The target was a DUF5082 domain-containing protein from Roseomonas.

Target sequence: MDRQIIAARIAVRRQQIILIEDRLVSACERAAGHGRPGHRPPEDRSEWNRSTWGRYLREAAAQEQKLGPQLRRLHAEIAQLEHLSALPLAA

Starting antibody Fv, numbered sequentially along its heavy (H:) and light (L:) chains: VH: EVQLQESGAELVRPGTSVKMSCKAAGYSFRLHFLGWVKQRPGHGLEWIGDILPLVDLINYNEKFKGKATLTADTSSSTAYMQLSSLTSEDSALYYCARTPIEDGGAYSYWGQGTLVTVSA VL: DIVMTQSPASLSASVGETVTITCRASENIDDELTWYQQKQGKSPQLLVYNADSLAEGVPSRFSGSGSGTQFSLKINSLQPEDFGSYYCQHNKYNSLTFGTGTKLEIK

All structures and binding effects were computed rather than measured, and may be mistaken.

The first variant carried H:G26R, at a CDR-H1 glycine that only grazed target His75. The mutation was predicted to leave the binder holding the target more tightly. The arginine lay against target Ala79 and formed a salt bridge with Glu82, probably helping by reaching surface that glycine could not. Elsewhere, the H:Gly104 backbone gained a hydrogen bond to target Arg50, while H:Arg30 stopped packing against target Glu21. This variant became the parent sequence.

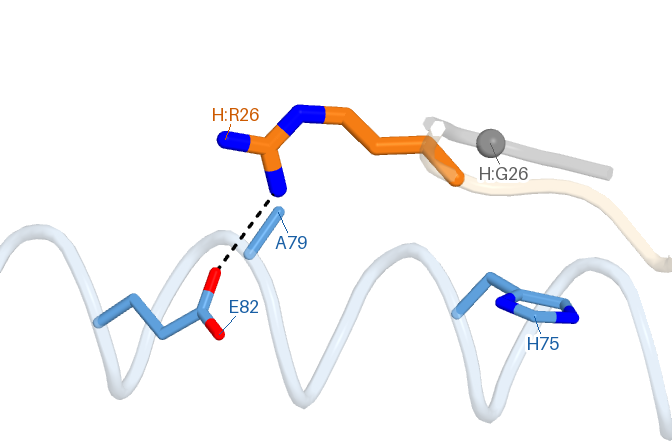
H:G26R beside target His75, Ala79 and Glu82, with the old residue in gray, the new in orange and target residues in blue. Here and below, any dashes link polar atoms that lie close in one sampled model; the text counts only contacts that most of the models share.

H:D50L replaced a CDR-H2 aspartate that rested against target Arg50 and formed a salt bridge with it. The variant was expected to be less able to bind, and was set aside. Leucine hardly reached Arg50, and the binder shifted, taking H:Phe-free contacts at H:Leu52 and H:Val55 away from target Trp53. A nonpolar side chain of similar size apparently could not replace the charge pairing.

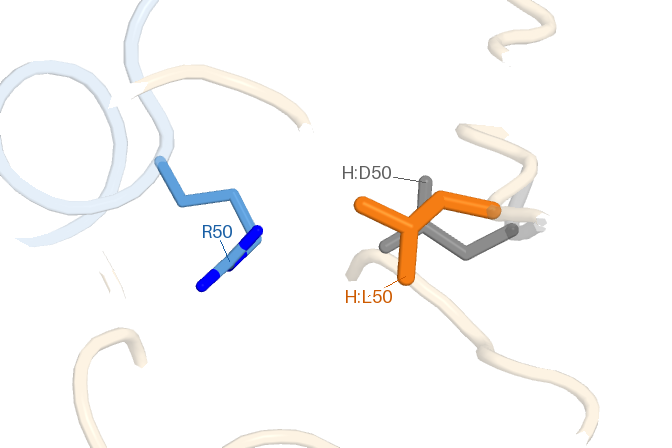
H:D50L near target Arg50, with the old binder superposed on the new pose.

In CDR-H3, H:I101V shortened an isoleucine that lightly touched target Leu24, Leu57, Arg58, Ala61 and Leu71. According to the prediction, the binder was no better or worse at holding the target. Valine kept only a faint contact with target Leu57, suggesting that the others had contributed little. The parent sequence kept isoleucine.

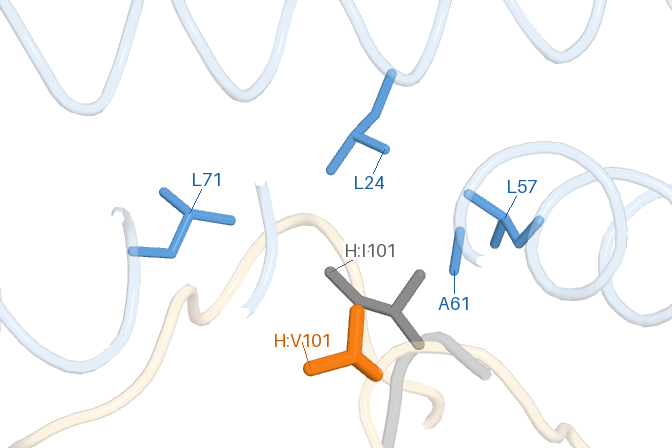
H:I101V among target Leu24, Leu57, Ala61 and Leu71.

H:L57T altered a CDR-H2 leucine that lay against target Trp48, Asn49 and Trp53. The computed outcome was a greatly destabilized complex, and the mutation was dropped. Threonine retained only the Trp53 contact, probably being too short and polar to cover the surface offered by both tryptophans.

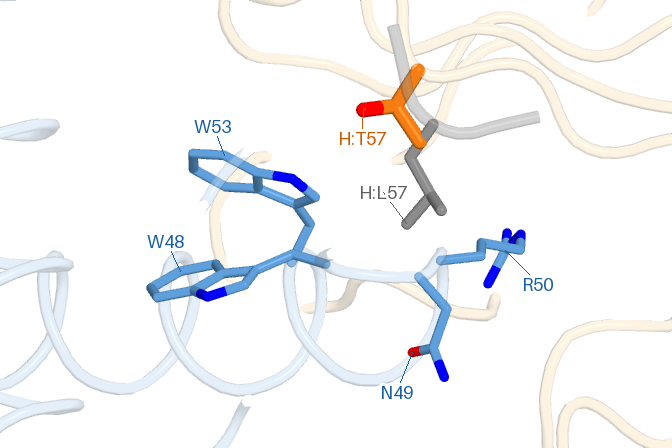
H:L57T beside target Trp48, Asn49, Arg50 and Trp53.

H:R26D reversed the charge of the arginine that contacted target Ala79 and Glu82. Predicted affinity weakened, so arginine stayed. Aspartate made no lasting contact, and nearby H:Ser28 lost a hydrogen bond to target His75. A short acidic side chain presumably could neither reach Ala79 nor pair with Glu82.

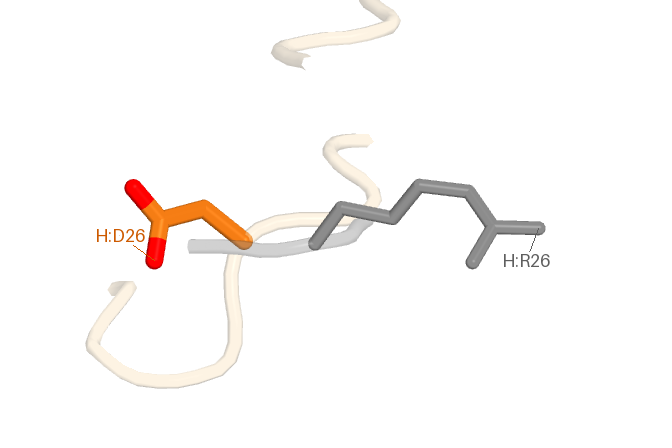
H:R26D, with the old binder superposed on the new pose.

H:T99A trimmed a CDR-H3 threonine that just brushed target Arg50. The modelled binder held the target less tightly, and threonine was retained. Alanine had no stable contact, and hydrogen bonds were lost from the H:Gly104 backbone to target Arg50 and from L:Asn94 to the backbone of target Ser51. The threonine may therefore have acted indirectly, by positioning the loops around Arg50.

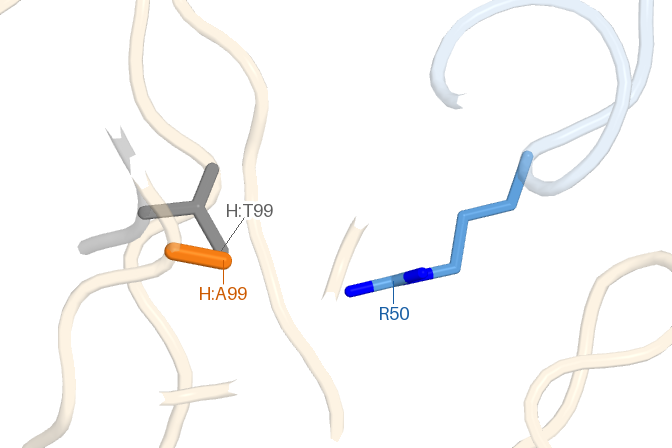
H:T99A near target Arg50.

H:V55G removed a CDR-H2 side chain that sat against target Trp48 and Trp53. This variant was expected to be less able to bind, and was not kept. Glycine made no persistent contact, and in the shifted pose H:Leu57 also left Trp53. New hydrogen bonds elsewhere seemingly did not make up for the lost nonpolar packing, and glycine may also have loosened the loop.

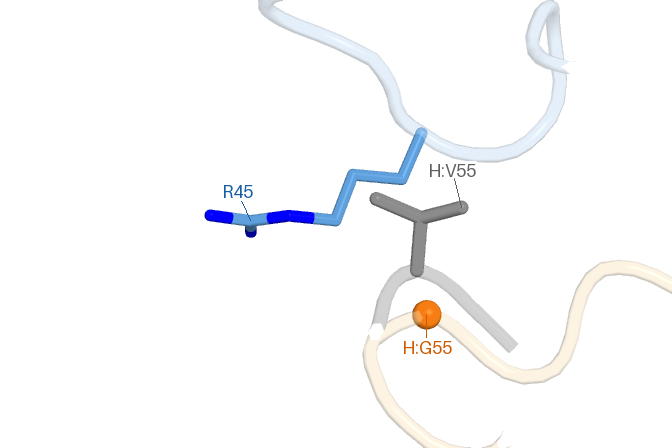
H:V55G near target Arg45, with the old binder superposed on the new pose.

H:L57M exchanged the leucine touching target Trp48, Asn49 and Trp53 for methionine. In the prediction, the binder became worse at holding the target, so leucine remained. Methionine met Asn49, Arg50 and Trp53 but not Trp48, and H:Arg30 lost its salt bridge to target Asp22. Its nonpolar bulk may explain why it cost less than threonine, although it did not reproduce the fit of leucine.

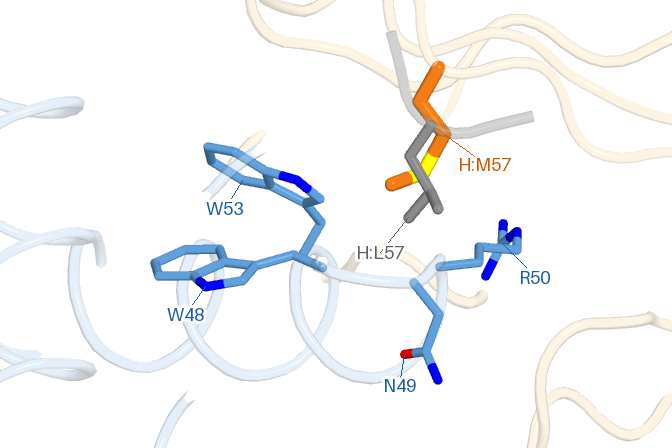
H:L57M beside target Trp48, Asn49, Arg50 and Trp53.

In CDR-H1, H:F33L replaced a ring that packed against target Arg50, Trp53, Gly54 and Leu57. The modelled complex was strongly destabilized, and the variant was discarded. The new leucine reached only Arg50, while H:Leu52 lost its contact with target Leu57 and H:Asn59 its contact with Arg50. The broad, flat ring probably spanned this stretch of helix in a way that leucine could not.

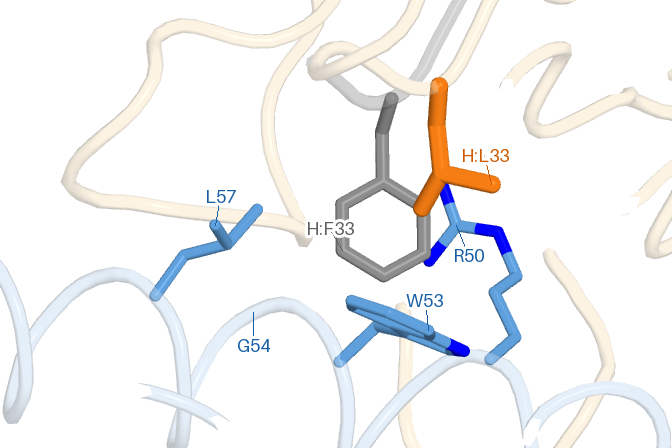
H:F33L with target Arg50, Trp53, Gly54 and Leu57.

H:L57H put a polar ring in place of the leucine beside target Trp48, Asn49 and Trp53. Predicted affinity fell sharply, and the parent sequence was unchanged. Histidine still lay against Asn49 and Trp53, and it hydrogen-bonded to the backbone of target Trp48 and Arg50. Like threonine and methionine, however, it gave up the packing on Trp48, and its hydrogen bonds may not have repaid the cost of burying polar atoms.

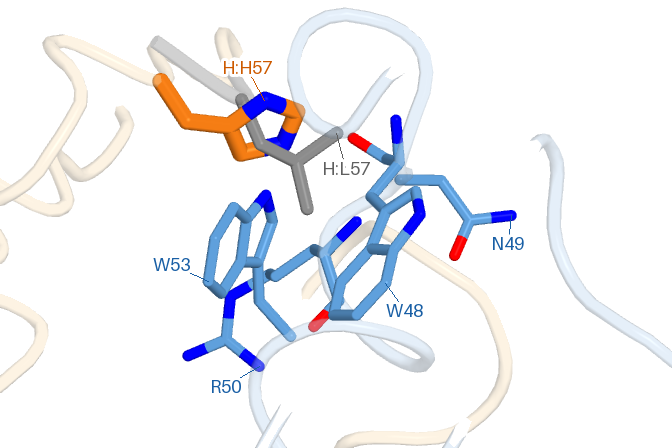
H:L57H beside target Trp48, Asn49, Arg50 and Trp53.

H:F33V placed a small branched residue where phenylalanine had covered target Arg50, Trp53, Gly54 and Leu57. The binder was predicted to bind far less tightly, and phenylalanine stayed. Valine merely skimmed target Arg45, the pose moved, and H:Ser28 lost hydrogen bonds to target Glu21 and His75. Such distant losses suggested that the ring helped to seat the whole binder.

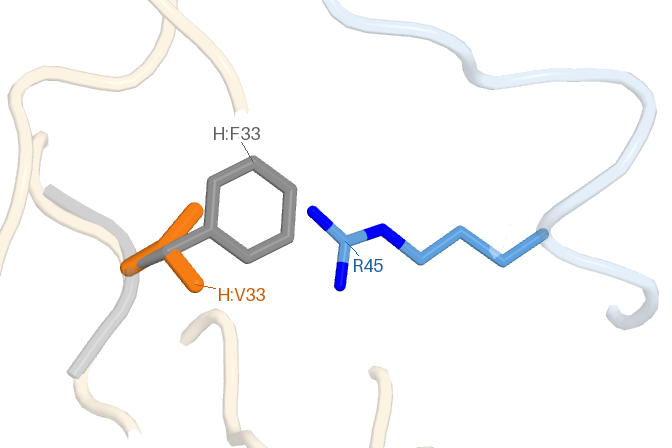
H:F33V near target Arg45, with the old binder superposed on the new pose.

H:F33W enlarged the same ring on target Arg50, Trp53, Gly54 and Leu57. The variant was expected to be much less able to bind, and was not carried forward. Tryptophan contacted only Arg50 and Trp53, and the binder shifted, losing packing at H:Asp50, H:Leu52 and H:Val55. With smaller and larger residues both disfavored, the site appeared to require the size and shape of phenylalanine.

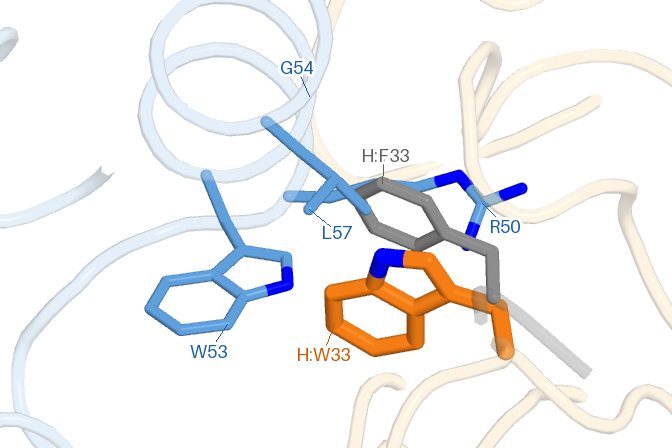
H:F33W with target Arg50, Trp53, Gly54 and Leu57.

H:L52F changed a CDR-H2 leucine that rested on target Trp53 and Leu57. According to the prediction, it made the binder better at holding the target. Phenylalanine kept both partners and may have covered their nonpolar surface more fully. Packing also changed elsewhere: H:Arg30 gained it with target Glu21 and H:Ile101 with target Leu24, whereas H:Leu54 lost it with target Val25 and H:Leu57 with Trp53. The parent sequence now carried H:G26R/L52F.

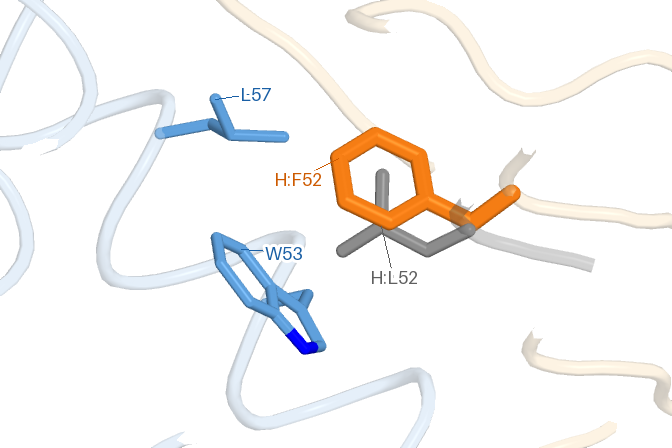
H:L52F beside target Trp53 and Leu57.

H:Y27F removed the hydroxyl from a CDR-H1 tyrosine in marginal contact with target His75. The computed stability of the complex was about the same, and tyrosine was kept. Phenylalanine touched His75 just as lightly, so the hydroxyl probably mattered little to the interface.

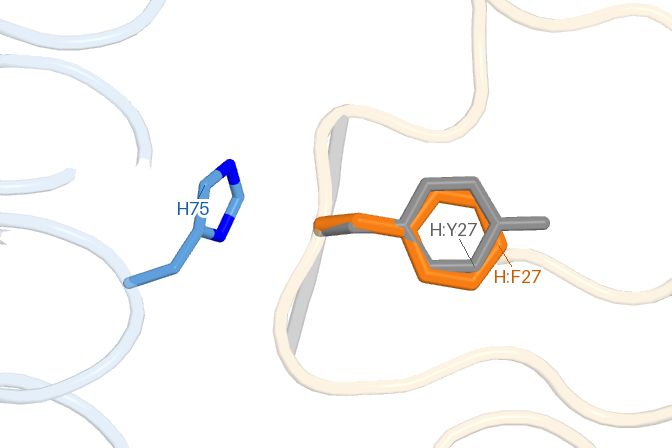
H:Y27F near target His75.

H:R26T replaced the arginine that, in this parent sequence, lay against target Ala79 without a steady salt bridge to Glu82. Predicted affinity weakened greatly, and arginine was retained. Threonine only grazed target His75 and Ala79, while H:Asn59 and L:Asn94 lost their packing on target Arg50. Side-chain reach, and not charge alone, seemed to matter here, although the local contacts did not explain so large a loss.

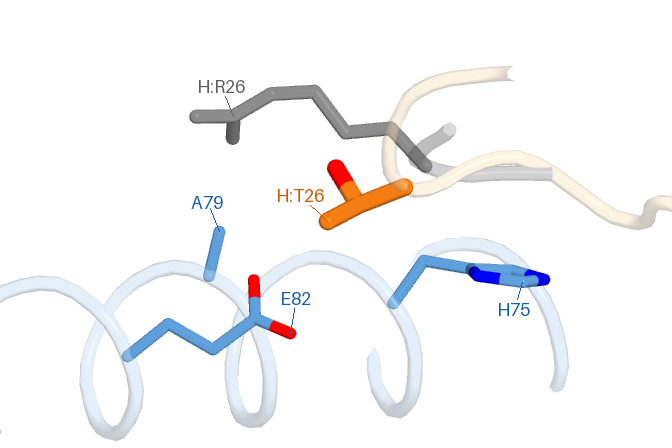
H:R26T beside target His75, Ala79 and Glu82.

H:S28T added a methyl group to a CDR-H1 serine that sat against target Glu21 and hydrogen-bonded to both Glu21 and His75. The modelled binder held the target less tightly, so serine stayed. Threonine made all the same contacts, which left the decline unexplained.

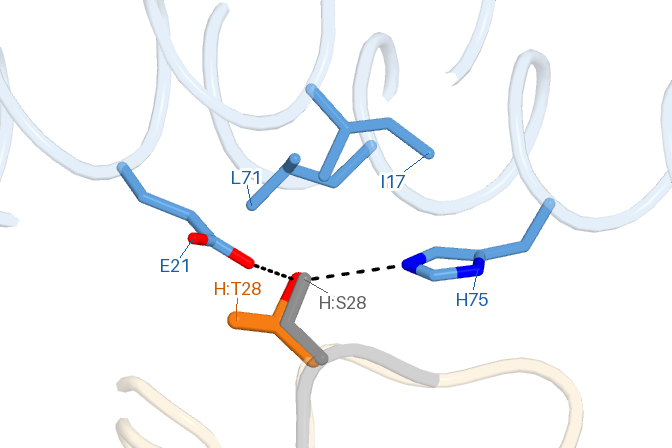
H:S28T among target Ile17, Glu21, Leu71 and His75.

The best design overall was H:G26R/L52F, which was predicted to bind far better than the starting Fv, with moderate confidence in the modelled interface.

Final sequence: VH: EVQLQESGAELVRPGTSVKMSCKAARYSFRLHFLGWVKQRPGHGLEWIGDIFPLVDLINYNEKFKGKATLTADTSSSTAYMQLSSLTSEDSALYYCARTPIEDGGAYSYWGQGTLVTVSA VL: DIVMTQSPASLSASVGETVTITCRASENIDDELTWYQQKQGKSPQLLVYNADSLAEGVPSRFSGSGSGTQFSLKINSLQPEDFGSYYCQHNKYNSLTFGTGTKLEIK

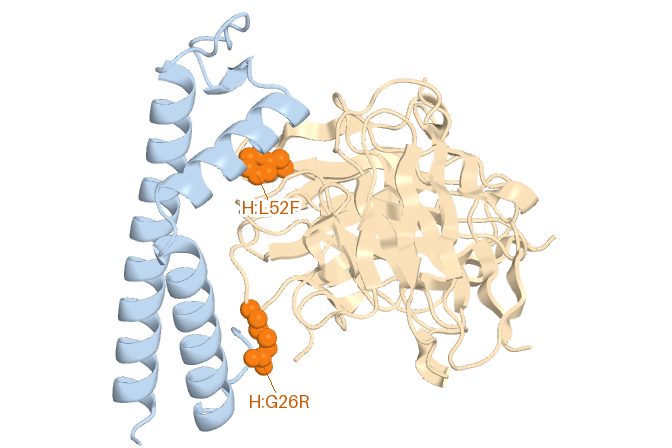
The final complex, with the target in pale blue, the binder in pale orange and the H:G26R/L52F side chains as orange spheres.

Taken together, the predictions favored a binder that surrounded target Arg50 and Trp53. Arg50 called for an acidic partner at H:50, supported by packing from H:Asn59, L:Asn94 and L:Leu96 and a hydrogen bond from the H:Gly104 backbone. The surface around Trp53 suited closely fitted nonpolar side chains: phenylalanine at H:33 and H:52, valine at H:55 and leucine at H:57. In a second patch, the favored design had a long arginine at H:26 reaching target Ala79, a serine at H:28 bonding to target Glu21 and His75, and H:Arg30 pairing with target Glu21 and Asp22.

The predictions argued against resizing H:Phe33, removing the charge at H:50, and placing polar residues at H:57 or short ones at H:26. Methionine at H:57, glycine at H:55, alanine at H:99 and even threonine at H:28 were also disfavored. Conservative mutations at the lightly engaged H:27 and H:101 were tolerated, but brought no predicted gain.